Mutating a minibinder against a DUF4426 domain-containing protein

The target was a DUF4426 domain-containing protein from Saccharospirillaceae.

Target sequence: MMFISTRNALCTMALLLTCLSSGALAQSGQRQVHGPWEAHYIVLPTTALQPEIAARNGITRSNNMAFINISILDGRETPAMPHPATLSGQSLNLVGQPISLEFRTITEGQAIYHIAVFRFSHRETLRFQLNFQPEGDSRSYALRFSQAVYREDRP

Starting binder sequence: MARKYEIALRMAEFFVATKGFFDPKKAIETLREAIEKLEKKEGDNPDAQKLIAALREMIAELEAKL

Computed backbone of the complex, before any changes:
């Protein structure tokens, strides 16, 4: 998704309806709104990136490494525009073992991305407990979600 | 849809949401390149064709905003 228009997320379901794609749309939680801010996030194995894309972003591809990419947009603008922020937090496996996440910021044109790379096991569901503080906002906002991550070299 | 195409769809959605609406010409170029590569290498796969259709819809929405 996106869904092609973030201002009208409800309309994008109709464009992708098939029995095979319904599960991807259940993940419309790749976006959370907190006050005026839109937090967009994605979690994938590093092998999902083509080698040249991974290299350009300083990501080493490995079957046991995943990345999270977060972008904070100012929803008070139309279209919502990237806004600088500080990201921190951790992921937890099902038994509560934490993995501290070290975020670094990458800009690509006007886009601002916060990326962390971390180890995962195949089919592991990780609970993300993150905070973001947008520049110029005294508040820190919680960003929490769960995501299963799969090795591409296994079923 | 096979896992790799579902991943690619989620990546495209994230890209459009976080960059495409404020840089629509570059986003369209990127999506067209992705479609071209998919057609060349995987064009006979039905799941790839579903992904390509979704990418074309994203392009159409971005073009409407130009």
């Amino acid at each position: 998704m996106m869904f092609i228009s973030t201002r009208n997320a409800l309309c994008t379901m109709a464009l992708l309806l098939t029995c095979l794609s319904s599960g991807a749309l259940a993940q419309s939680g790749q976006r959370q709104v907190h006050g005026p801010w839109e937090a967009h996030y994605i979690v994938l194995p590093t092998t999902a990136l083509q080698p040249e894309i991974a290299a350009r972003n300083g990501i080493t591809r490995s079957n046991n490494m995943a990345f999270i990419n977060i972008s904070i947009l100012d929803g008070r603008e139309t279209p919502a525009m990237p806004h600088p922020a500080t990201l921190s937090g951790q992921s937890l496996n099902l038994v509560g073992q934490p993995i501290s996440l070290e975020f670094r910021t990458i800009t690509e044109g006007q886009a601002i991305y916060h990326i962390a790379v971390f180890r995962f096991s195949h089919r592991e569901t990780l609970r993300f407990q993150l905070n973001f503080q947008p520049e110029g906002d005294s508040r820190s906002y919680a960003l929490r979600f769960s995501q299963a991550v799969y090795r591409e070299d296994r079923p | 849809m096979a896992r790799k195409y579902e991943i690619a769809l989620r990546m495209a959605e994230f890209f459009v949401a976080t960059k495409g609406f404020f840089d629509p010409k570059k986003a369209i170029e990127t999506l067209r390149e992705a479609i071209e590569k998919l057609e060349k290498k995987e064009g006979d796969n039905p799941d790839a064709q579903k992904l390509i259709a979704a990418l074309r819809e994203m392009i159409a929405e971005l073009e409407a905003k130009l």

All structures and binding effects described here were predicted by computation, not measured in a laboratory.

1. The first round combined F14L and T18N in the binder's first helix. F14 lay against target strand residues H40, Y41, I42, N69 and Y113, while T18 touched target H40 and S71 and hydrogen-bonded to Y113. In the prediction, the mutant looked like a large step backward, and the starting sequence remained the working design. No reliable binding arrangement emerged. Losing the aromatic ring, the threonine's fit, or both may have been responsible.

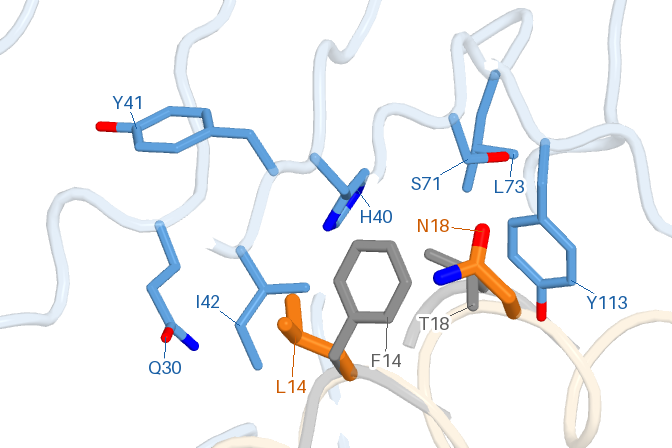
F14L and T18N near target H40, Y41, I42, S71 and Y113, with old side chains gray, new ones orange and target residues blue. These views use one predicted model apiece and draw its polar contacts as dashes; a bond that most other predictions lack is treated as absent in the text.

2. M11Y and E13M changed a methionine that rested on target L44 and a glutamate that grazed target Q30. Modeling suggested that, upon these mutations, the binder lost much of its affinity, and both were dropped. The mutant could not be placed with confidence. A rigid tyrosine may fit poorly where flexible methionine had served, although its effect was not isolated.

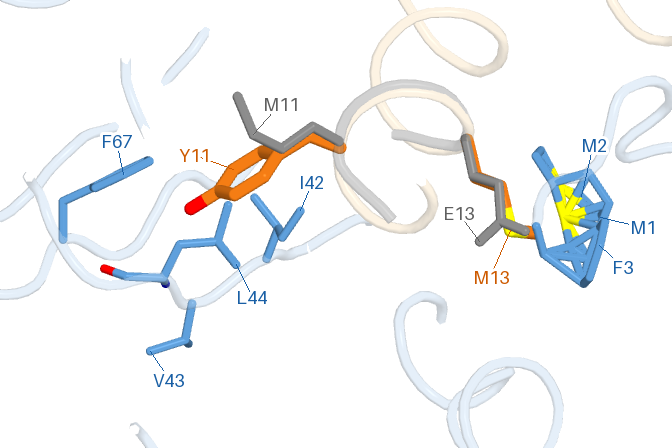
M11Y and E13M with target I42, V43, L44 and F67.

3. E6D shortened an acidic side chain in the first helix that had no lasting contact with the target. Under this mutation, predicted affinity moved upward, and D6 entered the working design. The binder shifted on the target, but the aspartate found no steady partner either, so the contacts did not explain the gain.

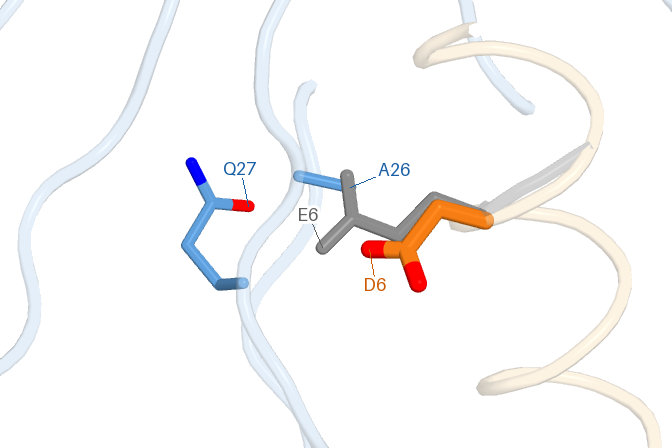
E6D with target A26 and Q27.

4. R3H replaced an arginine that leaned on target Y150 and hydrogen-bonded to the backbone of target R151 and R154. Once it was introduced, the binder was predicted to be far weaker, and arginine was kept. Histidine held no steady contact, and the binder sat differently. In this setting, the shorter side chain probably could not reach the loop that arginine had gripped.

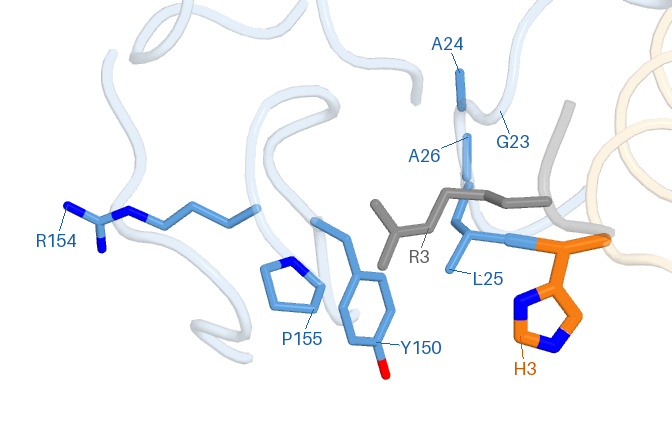
R3H with target Y150, R154 and P155.

5. F15L and L51F altered residues in the binder's first and third helices, neither of which consistently touched the target. As modeled, the pair looked like a major setback and was discarded. No dependable complex emerged. Lost contacts could not account for this; exchanging hydrophobic side chains of different shapes may instead have disturbed the binder's own packing.

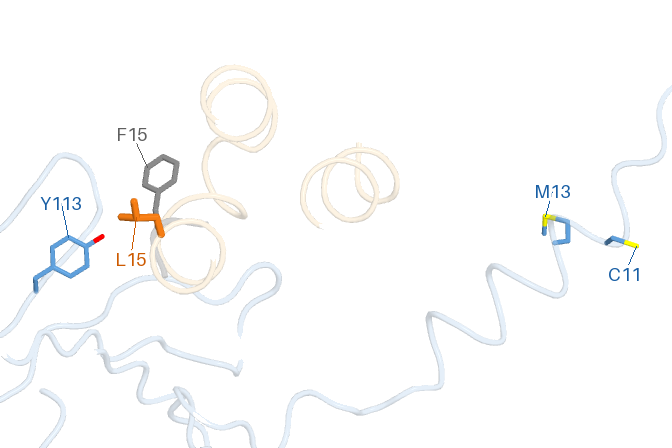
F15L with target C11, M13 and Y113.

6. M11Q exchanged the methionine lying on target L44 for a polar residue of similar length. Modeling suggested that affinity fell sharply upon this change, so M11 stayed. The mutant had no well-defined position on the target. An amide is costly to bury against leucine, which suggests that this site needed nonpolar character as well as reach.

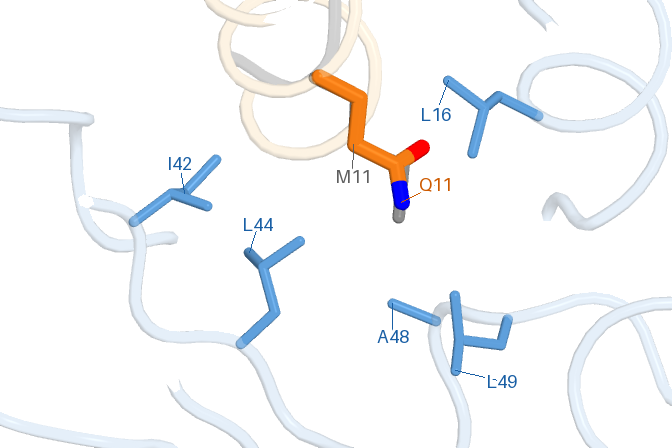
M11Q with target I42, L44, A48 and L49.

7. I7E and F21P changed an isoleucine touching target L44 and E152 and a phenylalanine resting on target P79. Under the pair, computed affinity rose, and both joined the working design. E7 lay against target L44 and P45, and P21 brushed target P79 and A80. The binder shifted, and its R10 gained a hydrogen bond to target Q147. That repositioning may have helped, but neither mutation could be credited alone.

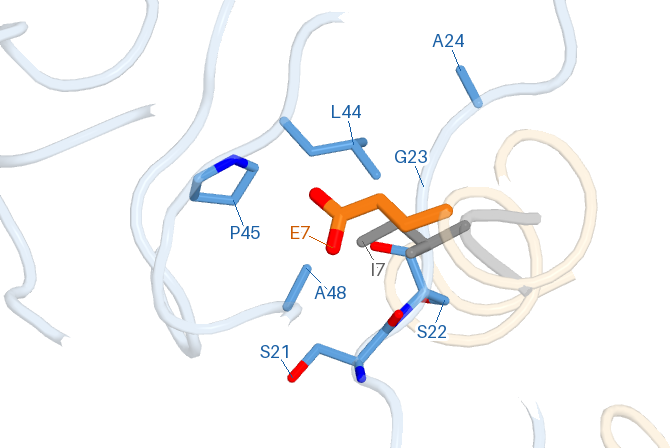
I7E with target L44, P45 and A48.

8. K41R swapped one basic residue for another in the binder's second helix, at a site with no persistent target contact. Once it was introduced, the binder was predicted to be neither tighter nor weaker, and K41 was retained. Although the binder moved, arginine also found no partner, consistent with a conservative change outside the interface.

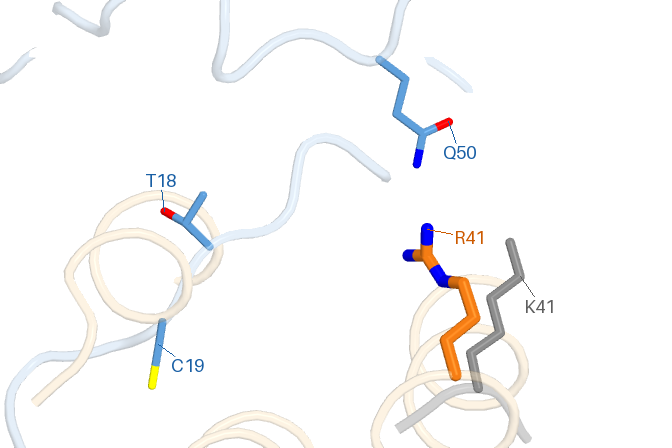
K41R with target T18, C19 and Q50.

9. R10V and E13I came next. Binder R10 hydrogen-bonded to target Q30, Q147 and the backbone of V43, whereas E13 only skimmed target Q30. The modeled mutant looked much worse than the working design and was set aside. Its placement on the target was uncertain. Valine's side chain cannot donate hydrogen bonds, making R10V the likelier cause, though E13I may have contributed.

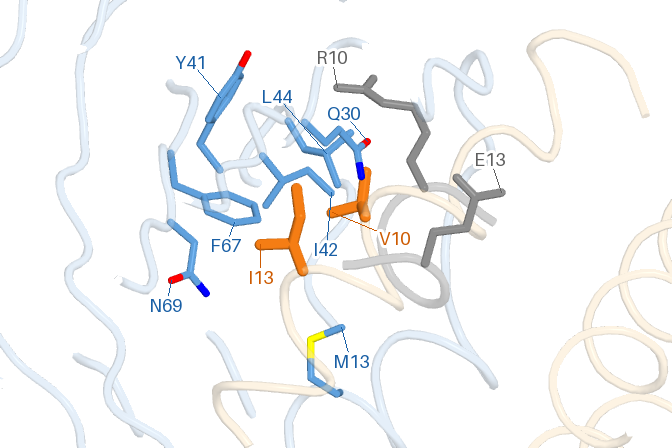
R10V and E13I with target Q30, Y41, I42 and L44.

10. L38F enlarged a second-helix leucine that had no regular contact with the target. Modeling suggested that the binder retained about the same affinity, and the working design was unchanged. In a shifted complex, the phenylalanine just reached target Q50. Such a glancing encounter with a polar loop residue presumably buried too little surface to matter.

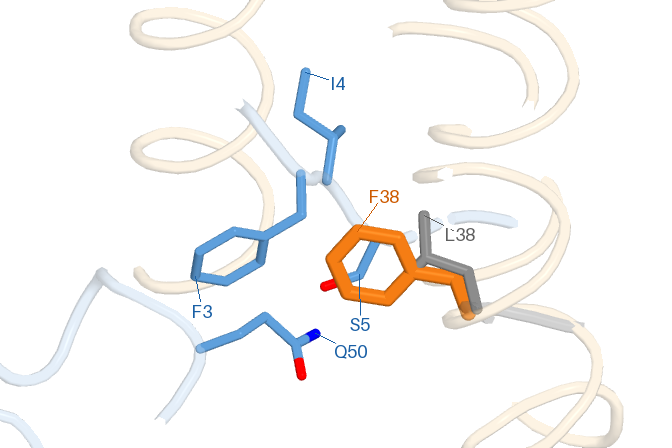
L38F with target F3, I4, S5 and Q50.

11. R3I and F14G removed both the arginine that held target Y150, R151 and R154 and the ring seated on target H40, Y41, I42, N69 and Y113. Under these mutations, predicted affinity dropped steeply, and neither was kept. The binder adopted a different arrangement, with I3 disengaged and G14 scarcely meeting target H40 and L73. Glycine offers no side chain for packing and tends to destabilize helices, but the loss could not be divided between the two changes.

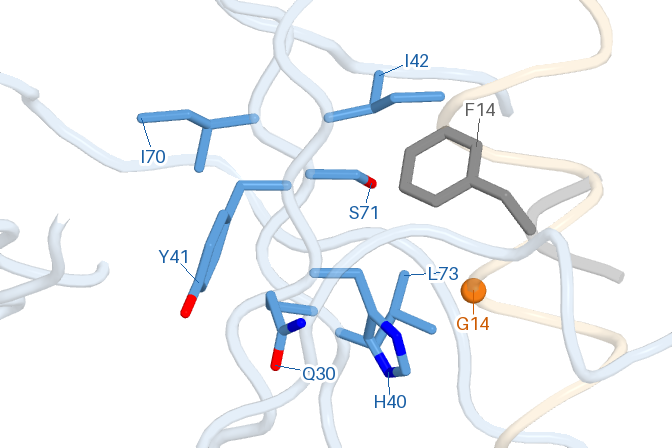
F14G with target H40, Y41, I42 and L73.

12. D6V and E7I made two acidic positions hydrophobic. D6 had no steady partner, and E7 touched target L44 and P45. Once the pair was introduced, the modeled binder held about as tightly as before, so D6 and E7 remained. The binder shifted, with V6 still unengaged and I7 contacting target L44. Unless the effects canceled, neither negative charge was essential.

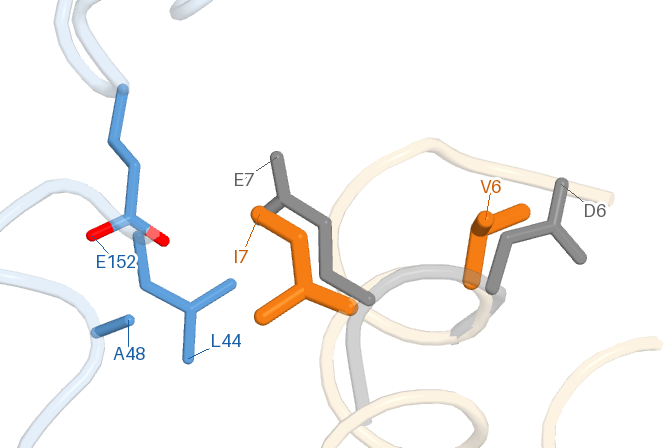
D6V and E7I with target L44, A48 and E152.

13. R3H was tried again, now in a working design carrying I7E and F21P. The arginine still touched target Y150 and bonded to the backbone of R151 and R154. In the prediction, the mutant looked like a wash and was not adopted. H3 kept the contact with target Y150, and binder R10 settled against target Q30 as the complex shifted. These contacts may have offset the lost hydrogen bonds. The contrast with round 4 showed how a mutation's cost can depend on the surrounding sequence.

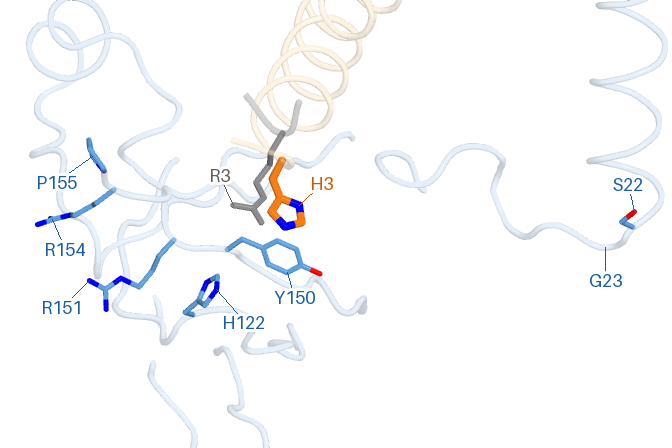
R3H with target H122, Y150, R151 and R154.

14. F15Y added a hydroxyl to a binder ring that made no sustained target contact. Modeling suggested that affinity was essentially preserved, and F15 stayed in the working design. The binder shifted, and the tyrosine lightly touched target Y113. Keeping the aromatic ring probably maintained local packing, while the hydroxyl added little.

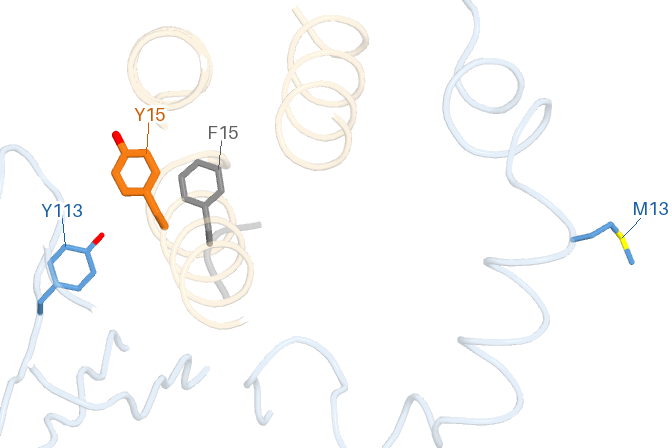
F15Y with target M13 and Y113.

15. F14N put a small amide in place of the ring covering target H40, Y41, I42, N69 and Y113. Once it was introduced, the binder became far weaker in the model, and the mutation was rejected. In a different binding arrangement, N14 touched target G29 and hydrogen-bonded to target H40 and the backbone of Q30. These polar bonds, formed in competition with water, apparently could not replace broad aromatic packing.

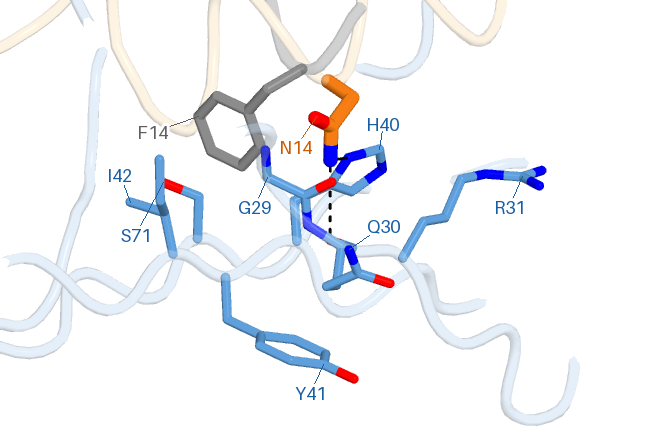
F14N with target G29, Q30, H40, Y41 and I42.

16. K19Y and F22A changed the far end of the first helix. K19 formed a salt bridge with target E108 and touched A111, while F22 lay against target M81, P82, Q110 and A111. Under the pair, predicted affinity moved upward, and both were carried forward. The binder shifted, with Y19 resting on target E108 and A111, and A22 on Q110 alone. Tyrosine packing may have outweighed an exposed salt bridge, or alanine may have let the helix settle better; the two were not tested separately.

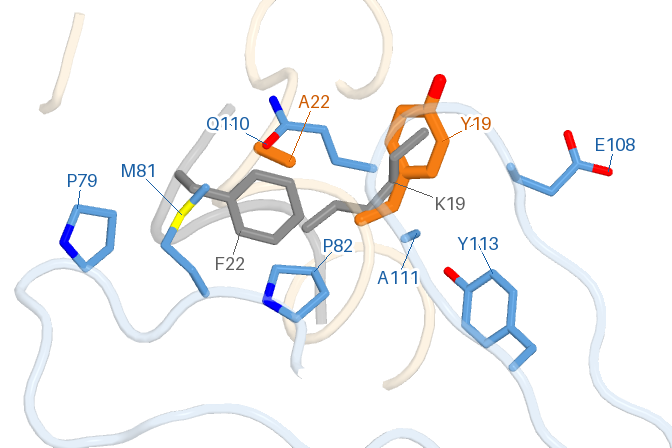
K19Y and F22A with target M81, P82, E108, Q110 and A111.

17. M11R and A17L replaced the methionine on target L44 and A48 and an alanine in faint contact with target H40 and L73. The computed result looked like a large step backward, and both were dropped. R11 touched target M13 and E108, forming a salt bridge with the latter and a hydrogen bond to its backbone. L17 met target A48 and L49, while binder E7 lost target L44. A charge unsuited to the nonpolar patch, perhaps with the added bulk at position 17, seemed to have displaced the helix.

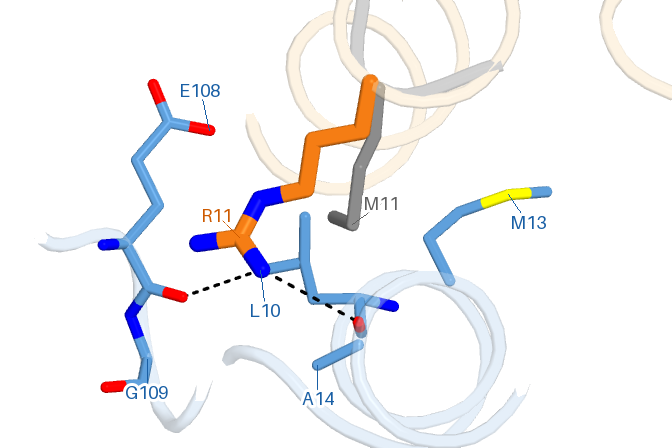
M11R with target M13, E108 and G109.

18. F14M substituted a flexible hydrophobic chain for the ring on target H40, Y41, I42, N69 and Y113. Modeling suggested that the binder lost affinity, and F14 was retained. Methionine reached the same residues and also target I70, but the binder was positioned differently. The loss was less severe than with asparagine, suggesting that hydrophobicity supplied part of what this site needed and a flat, rigid ring supplied more.

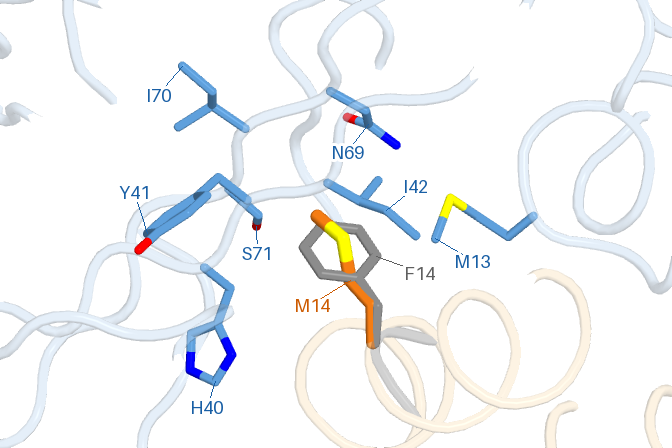
F14M with target H40, Y41, I42, N69 and I70.

19. E7I and E29K changed the glutamate on target L44 and P45 and a second-helix glutamate without a steady target partner. Once they were introduced, predicted binding was neither tighter nor weaker, and the working design stood. In the shifted complex, I7 touched target L44 and K29 remained unengaged. As in round 12, position 7 seemed to accept either side chain, perhaps because both offer carbon atoms to the leucine.

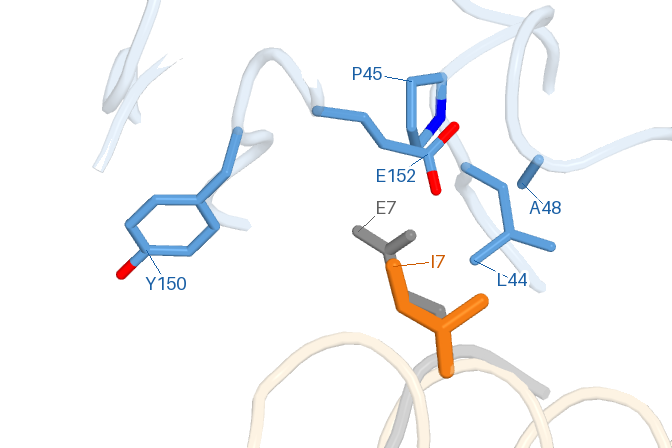
E7I with target L44, P45 and A48.

The best design overall was the one reached in round 16, carrying E6D, I7E, K19Y, F21P and F22A. It was predicted to bind far better than the starting design, with a confidently modeled interface.

Final binder sequence: MARKYDEALRMAEFFVATYGPADPKKAIETLREAIEKLEKKEGDNPDAQKLIAALREMIAELEAKL

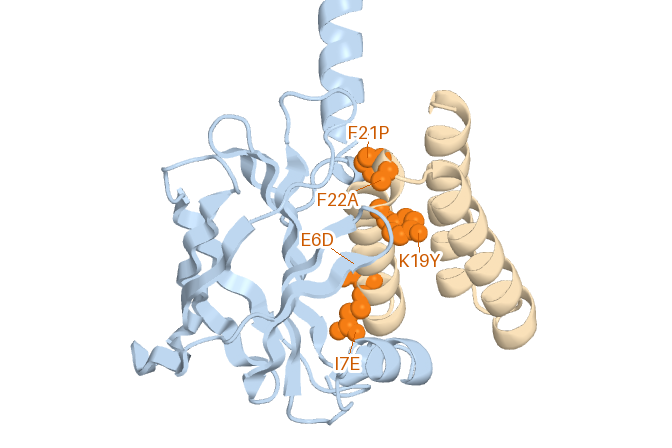
The final complex, with the target pale blue, the binder pale orange and side chains that differ from the start as orange spheres.

For this target, the predictions favored a binder that laid one helix across the strands and neighboring loops. At its center they favored phenylalanine at binder position 14, against target H40, Y41, I42, N69 and Y113, and a flexible, nonpolar methionine at 11, against target L44 and A48. Hydrogen bonds flanked this core, from binder R10 to target Q30, V43 and Q147 and from binder T18 to target Y113, although neither residue was mutated alone.

The edges allowed more choice. Binder position 3 met target Y150 with arginine or, in one background only, histidine, and position 7 met target L44 with glutamate or isoleucine. Near the target loops around P79 and Q110, the favored combination was binder Y19, P21 and A22, each of which arrived in a paired mutation. Aspartate was preferred to glutamate at 6 for no evident reason. The predictions argued against removing the ring at 14, placing polar or charged residues at 11, and changing the hydrophobic residues at 15 and 51 together. New hydrogen bonds or salt bridges did not rescue designs that gave up the central nonpolar packing.